Client: Let's begin with the surface the antibody covers. The target is the bacterial MJ1316 RNA cyclic group end recognition domain-containing protein, and the covered patch runs over strands, loops and a short helical stretch. What is its character?

Consultant: Mostly charged and polar. Arginines, glutamates and histidines dominate, with small greasy spots of valine and proline between them. Every structure and binding effect we discuss is computed; nothing here has been measured, so real binding remains unknown.

Client: Here are the starting sequences, with residues numbered sequentially along each chain.
Target: MIPIQDLLHRIRWDPEFGRGEFVIGYYDRVEHKIIRVQFREIAFPKDGPGVFELIDHEGQVHTIPLHRVRSVYKNGELIWHRE
Starting antibody, VH then VL: VH: QVQLQQSGADLVRPGASVKLSCTASGFTFTKNLMHWVKQRPEQGLEWIGRIYPKNGDTKYAPKFQDKATLTADTSSNTAYLQLSSLTSEDTAVYYCGRFDDNDSWGQGTTLTVSS VL: DIVMTQSQKLMSTSVGDRVSITCKASQIVEDDVAWYQQKPGQSPKPLIYLASLRHTGVPDRFTGSGSGTDFTLTINNVQSDDLADYFCLQDDKEPYTFGAGTKLELK

The predicted pose of the binder on its target:
Amino acid sequence: MIPIQDLLHRIRWDPEFGRGEFVIGYYDRVEHKIIRVQFREIAFPKDGPGVFELIDHEGQVHTIPLHRVRSVYKNGELIWHRE
Amino acid sequence: QVQLQQSGADLVRPGASVKLSCTASGFTFTKNLMHWVKQRPEQGLEWIGRIYPKNGDTKYAPKFQDKATLTADTSSNTAYLQLSSLTSEDTAVYYCGRFDDNDSWGQGTTLTVSS
Amino acid sequence: DIVMTQSQKLMSTSVGDRVSITCKASQIVEDDVAWYQQKPGQSPKPLIYLASLRHTGVPDRFTGSGSGTDFTLTINNVQSDDLADYFCLQDDKEPYTFGAGTKLELK
Repeated sequence: MIPIQDLLHRIRWDPEFGRGEFVIGYYDRVEHKIIRVQFREIAFPKDGPGVFELIDHEGQVHTIPLHRVRSVYKNGELIWHRE
Repeated sequence: QVQLQQSGADLVRPGASVKLSCTASGFTFTKNLMHWVKQRPEQGLEWIGRIYPKNGDTKYAPKFQDKATLTADTSSNTAYLQLSSLTSEDTAVYYCGRFDDNDSWGQGTTLTVSS
Repeated sequence: DIVMTQSQKLMSTSVGDRVSITCKASQIVEDDVAWYQQKPGQSPKPLIYLASLRHTGVPDRFTGSGSGTDFTLTINNVQSDDLADYFCLQDDKEPYTFGAGTKLELK
């Protein structure tokens, strides 16, 4: 599998590959389970190339390191995974 | 603003038990792990364990497995550390806190175990 | 248990200097390392999380670096207010473990 950073870069900047619905599965250390979020719900901060941010329904920002990403789906198809 | 307000200093006798408290405000208590840390000058900082207040799930460092009990009261946003069978080794400052990007620490509770 | 080793217990420096405090993990901890500042009578103050990200309000003269096993906190342009104890923490695997600390003082 390619490095997760390269895949996410491709989703962001490749206009043909980046079309579609992408879902990221990451390990949540609080709930001790894989949580899935849509790619459009996350942000990539300028100052943290090894992380992404998401906002929960209470407005709190969560910073998730890329090493906790476990799966990526494109249009329901698993295209990347580890562990 | 985030606050973790810990109970005041305590002086107790060997063999007794004590229950230290940590009251949270400024964040959702039930959706954050609450960690406890022991500090002594010569032994440094030691992680005791953590509790998830949503469901009461706990994890302890092995050396504290038979010493510490963590509980939480979601109605009062308060986490508790109970220490049993106190000895002079339990004399320390105890902190509650969160880690990761939400890292925050209480002011600490000084426990003195003296005969 | 993962041992976090801060090999230097005391470092002497001067205002304006650049100081690097090191922390070595006994096994791989990814980027899950934090750095804390502690002054006498105070609780630890968070500086860095995920090895390199500064907490809000931390001056940019504090930088964290490293991954895997070797981690460094660098303080550029040391100020007198930076004189304190500095601890690393690994929070990759429970039980979480701290380094023994490095005291920074003026010479």

Client: I would like to know whether VL L50I, in CDR-L2, tends to improve or spoil predicted binding to the target.

Consultant: It is predicted to improve it, and I50 joins the baseline. L50 packs against target P65; I50 keeps that contact and also reaches target V51. Both side chains are greasy and similar in size, so the different branching probably suits this small hydrophobic spot better.

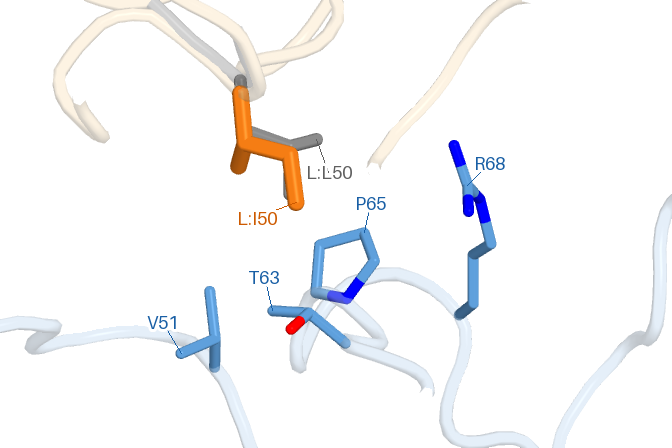
VL L50I, with the old side chain in gray, the new one in orange, and target residues V51, T63, P65 and R68 in blue. Throughout, dashed lines are the polar contacts of just the one model drawn; the discussion ignores those that don't recur across predictions.

Client: Can VL D91R, in CDR-L3, be regarded as beneficial for engagement of the target?

Consultant: No, it is predicted to be detrimental, so the baseline keeps D91. That aspartate forms a salt bridge with target R29, and its backbone hydrogen-bonds to the same residue. The modelled R91 has no dependable position. The likely problem is charge: an arginine here faces another arginine.

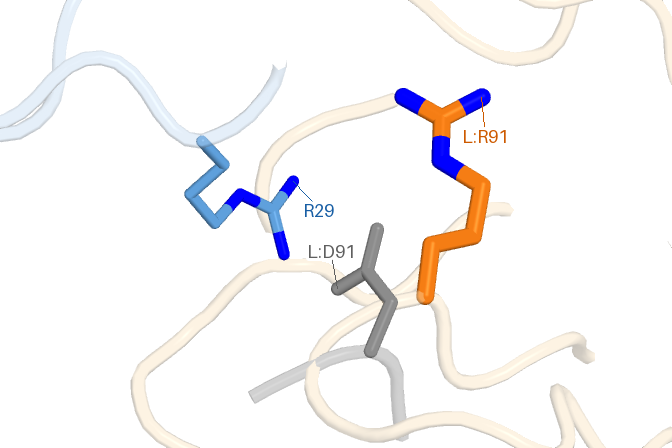
VL D91R beside target residue R29.

Client: Tell me whether VH L33T/VH F99L/VL I50L leaves the antibody binding better or worse than the baseline. The positions lie in CDR-H1, CDR-H3 and CDR-L2, and the last replacement restores the starting leucine.

Consultant: Much worse, by prediction, and none of the three is kept. In the baseline, L33 packs on target V30, I50 packs on target V51 and P65, and F99 has no lasting contact with the target. None of the new side chains is placed reliably. Trading L33 for a smaller, more polar threonine may cost greasy contact, but this round cannot divide the blame.

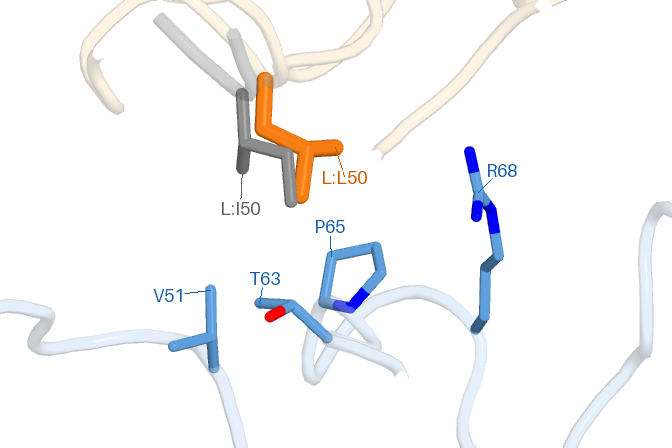
VL I50L, one of the three replacements, with target residues V51, T63, P65 and R68.

Client: Does VH D101S, in CDR-H3, tend to improve or spoil binding?

Consultant: It is predicted to spoil it badly, and D101 stays. The aspartate side chain hydrogen-bonds to the backbone of target T63 and packs against that residue. S101 cannot be placed with confidence. Serine is shorter and carries no charge, so it probably cannot replace what the aspartate does here.

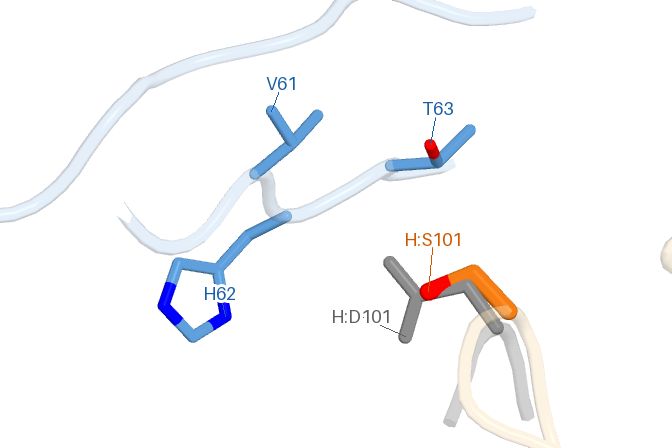
VH D101S near target residues V61, H62 and T63.

Client: Can VL D92M, in CDR-L3, be regarded as beneficial?

Consultant: No, it is predicted to be inconsequential, and the baseline keeps D92. The aspartate only grazes target R29 and H67, and M92 only grazes R29. A side chain this marginal probably has little to lose, even when a charge gives way to a greasy group.

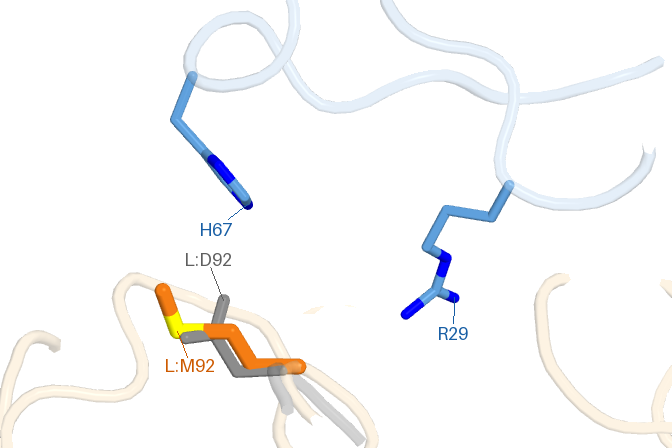
VL D92M with target residues R29 and H67.

Client: Is the antibody better or worse than the baseline with VH Y52W/VL D32A/VL Y49L? These sit in CDR-H2, CDR-L1 and the light-chain framework.

Consultant: Far worse, according to the predictions, so all three are dropped. Y52 packs on target V30 and E31 and hydrogen-bonds to E31. D32 hydrogen-bonds to target H67, packs on it, and pairs its charge with target R68. Y49 packs on target T63. The model gives no trustworthy placement for any replacement. Alanine certainly removes the charge that D32 offers R68, a plausible part of the loss, but the three effects cannot be separated.

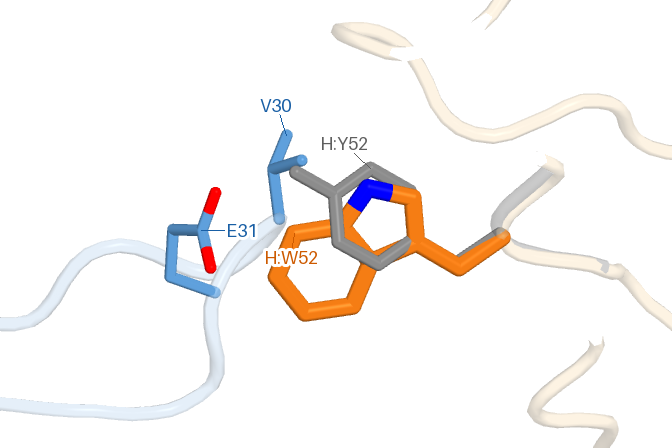
VH Y52W, one of the three replacements, laid onto the earlier design's pose beside target residues V30 and E31.

Client: And VH R50F/VH D101E/VL L53I, in CDR-H2, CDR-H3 and CDR-L2: does the set tend to improve or spoil binding?

Consultant: It is predicted to spoil it, and the baseline is unchanged. R50 hydrogen-bonds to target H32, whereas F50 only brushes past it. D101 loses its hydrogen bond to the T63 backbone and its packing there; E101 makes only slight contact with target V61, H62 and T63. I53 keeps the packing of L53 on target V51 and adds G48. The lost polar contacts in VH probably outweigh that small gain, though no single replacement can be held responsible.

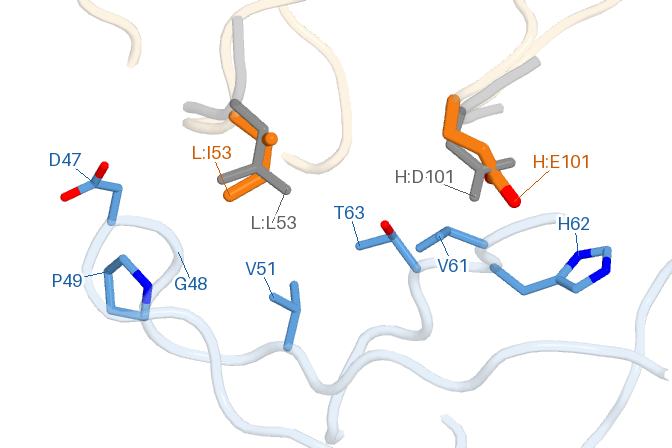
VL L53I and VH D101E with target residues D47, G48, P49, V51, V61, H62 and T63.

Client: Can VH N102T/VL D31E/VL H55F be regarded as beneficial? They fall in CDR-H3, CDR-L1 and CDR-L2.

Consultant: Yes, the set is predicted to be beneficial, and all three enter the baseline. Their own contacts are slim. N102 grazes target Q60 and T102 grazes H62; position 31 lies at the edge of target H67 before and after; position 55 has no lasting contact either way. Changes appear elsewhere: VH D100 adds a salt bridge with target R68, D101 gains a hydrogen bond to H62 but loses its packing on T63, and VL I50 now packs on T63. The benefit may be indirect, and it belongs to the set.

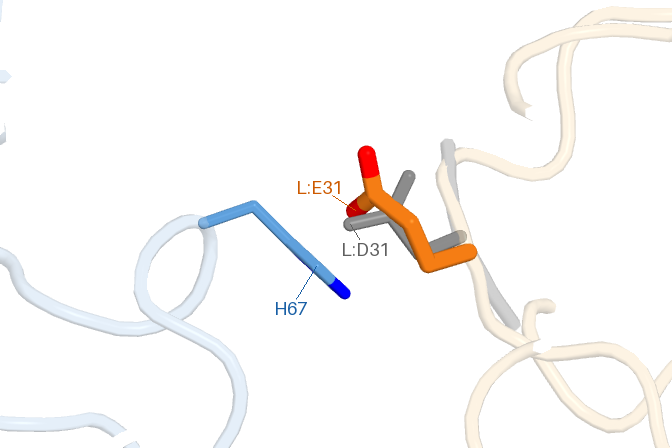
VL D31E, one of the three replacements, beside target residue H67.

Client: Tell me whether VL D32S, in CDR-L1, leaves the antibody better or worse than the baseline.

Consultant: Far worse, by prediction, so D32 remains. The aspartate hydrogen-bonds to and packs on target H67, and forms a salt bridge with target R68. S32 has no well-defined position in the model. Serine is polar but uncharged, so it cannot make that salt bridge, which probably matters most.

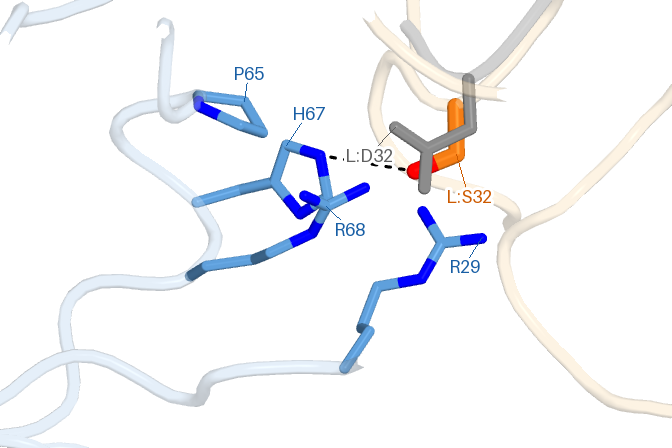
VL D32S with target residues R29, P65, H67 and R68.

Client: At the same position, does VL D32W tend to improve or spoil binding?

Consultant: It is expected to spoil it severely, and again D32 stays. The same contacts with H67 and R68 are at stake, and the tryptophan cannot be positioned reliably. It is aromatic and much larger, but it has no negative charge for R68. Bulk does not seem to make up for that.

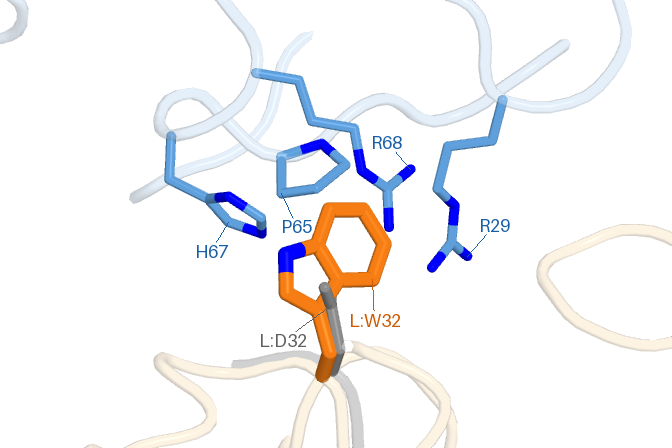
VL D32W laid onto the earlier design's pose, with target residues R29, P65, H67 and R68.

Client: Can VH Y52H, in CDR-H2, be regarded as beneficial?

Consultant: Yes, it is predicted to be strongly beneficial, and H52 joins the baseline. H52 still packs on target V30 and E31 and still hydrogen-bonds to E31, just as Y52 does. Nearby, VH K54 even loses its salt bridge with E31. The contacts therefore don't explain the gain. Histidine is smaller than tyrosine yet still aromatic and polar, so an easier fit is possible, but that is only a guess.

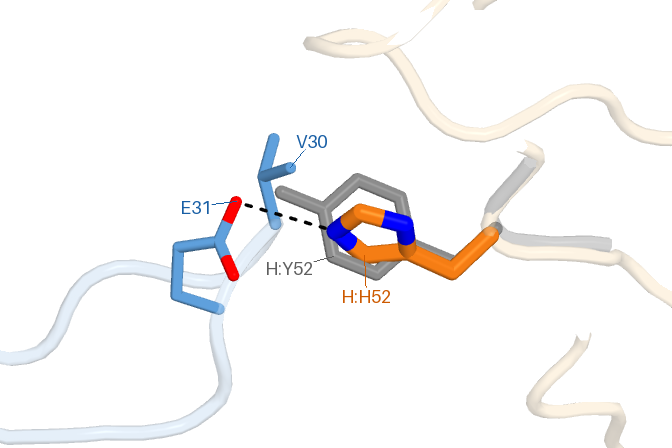
VH Y52H beside target residues V30 and E31.

Client: Is binding better or worse than the baseline with VL Y96R, in CDR-L3?

Consultant: Far worse, the predictions say, and Y96 is retained. The tyrosine merely skims target R29, but R96 puts a like charge close to it. VH D100 loses its salt bridges with target R29 and R68, and H52 loses its hydrogen bond to E31. In partial exchange, the D100 backbone hydrogen-bonds to R29, D100 packs on V30, and D101 packs on H62. Repulsion between the arginines is the likeliest cause.

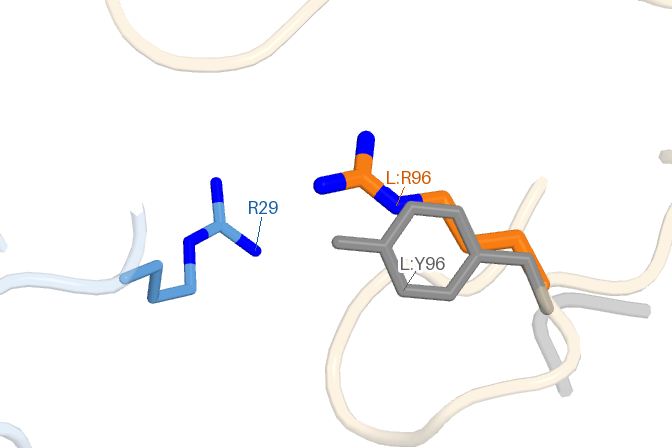
VL Y96R close to target residue R29.

Client: Does VL E31D, which restores the starting aspartate in CDR-L1, tend to improve or spoil binding?

Consultant: It is predicted to spoil it, so E31 stays. E31 lightly touches target H67, while D31 lightly touches both P65 and H67. These contacts don't account for the loss. The charge is the same, so the longer reach of glutamate may help, though the model shows no firm contact to prove it.

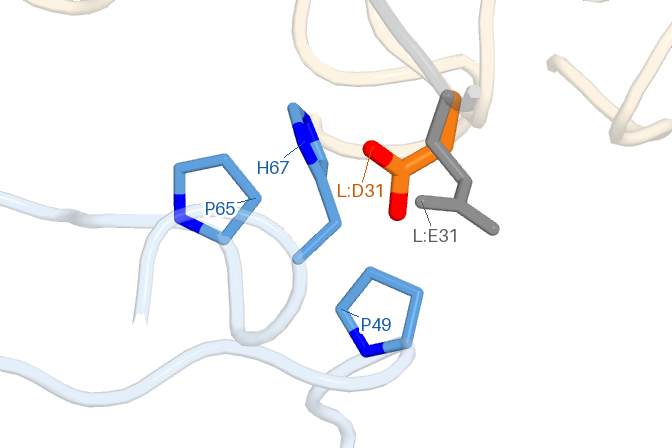
VL E31D with target residues P49, P65 and H67.

Client: Can VH D100Y/VL D91R/VL D92N, spread over CDR-H3 and CDR-L3, be regarded as beneficial?

Consultant: No, the set is predicted to be severely detrimental, and the baseline is untouched. D100 has salt bridges with target R29 and R68; D91 has one with R29, plus a backbone hydrogen bond to it; D92 sits loosely near R29 and H67. None of the replacements settles into a reliable pose. Together they remove three negative charges near target arginines and add a positive one, which probably explains much of the loss without ranking the three.

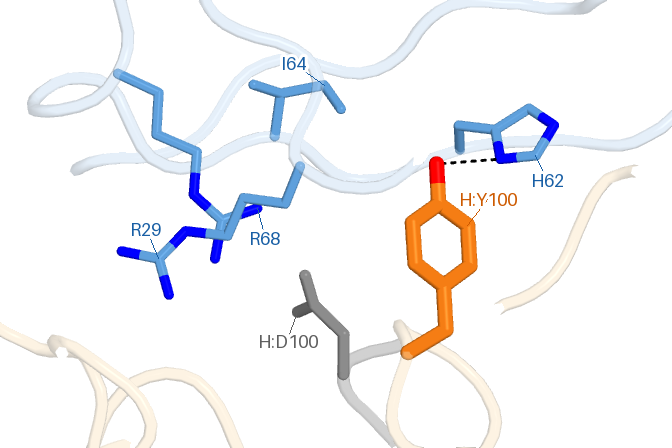
VH D100Y, one of the three replacements, with target residues R29, H62, I64 and R68.

Client: Tell me whether VH L33T alone, in CDR-H1, leaves the antibody better or worse than the baseline.

Consultant: Far worse, by prediction, and L33 is kept. L33 packs on target V30; the T33 side chain instead hydrogen-bonds to the V30 backbone. VH R50 gains packing on target H32, but H52 no longer packs on V30, and VL L53 no longer packs on V51. The new hydrogen bond probably does not repay the lost greasy contact.

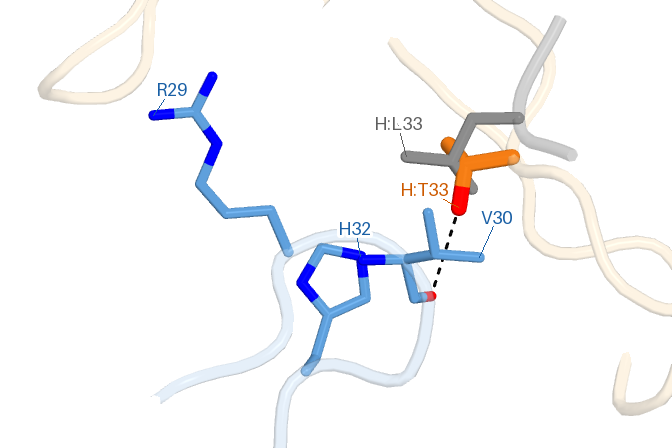
VH L33T with target residues R29, V30 and H32.

Client: Which design stands as the best overall, then?

Consultant: The baseline carrying VL L50I, VH N102T, VL D31E, VL H55F and VH Y52H. It is predicted to bind far better than the starting antibody, and its modelled interface is confident.
Best design, VH then VL: VH: QVQLQQSGADLVRPGASVKLSCTASGFTFTKNLMHWVKQRPEQGLEWIGRIHPKNGDTKYAPKFQDKATLTADTSSNTAYLQLSSLTSEDTAVYYCGRFDDTDSWGQGTTLTVSS VL: DIVMTQSQKLMSTSVGDRVSITCKASQIVEEDVAWYQQKPGQSPKPLIYIASLRFTGVPDRFTGSGSGTDFTLTINNVQSDDLADYFCLQDDKEPYTFGAGTKLELK

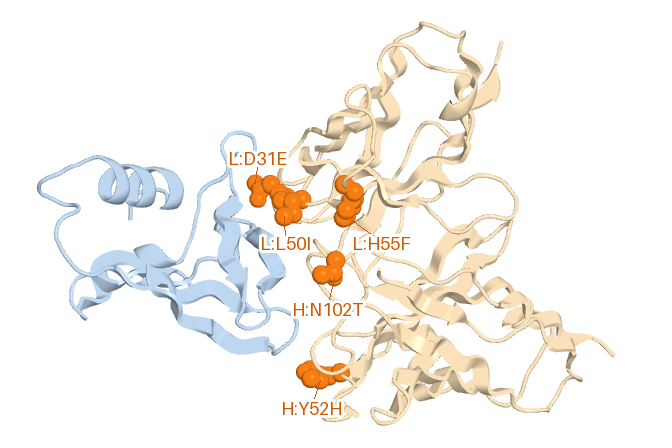
The whole final complex, with the target in pale blue, the antibody in pale orange, and the side chains that differ from the start as orange spheres.

Client: What does this target want from a binder?

Consultant: Above all, the predictions favor negative charge facing target R29 and R68. VL D32 has the strongest case: serine and tryptophan each fail there alone, and alanine fails within a set. VL D91 should also stay acidic, since arginine is unfavorable. VH D100 fits the same pattern, though its only replacement came with others. Avoid adding positive charge near R29, as VL Y96R shows.

At VH 101, the predictions favor aspartate for its side-chain bond to the T63 backbone. Serine is much worse alone; glutamate appears only in a losing set, so the verdict on it is less certain.

The greasy spots want fitted hydrophobic side chains: leucine at VH 33, against V30, and isoleucine at VL 50, against V51, T63 and P65. At VH 52, a ring that can also hydrogen-bond to E31 suits the site, and histidine is favored over tyrosine. Tryptophan is doubtful there, having been tried only in a set.

At the edges, VL 92 tolerates methionine, while VL 31 favors glutamate over aspartate for reasons the contacts leave unclear. Contributions from VH N102T and VL H55F remain unseparated.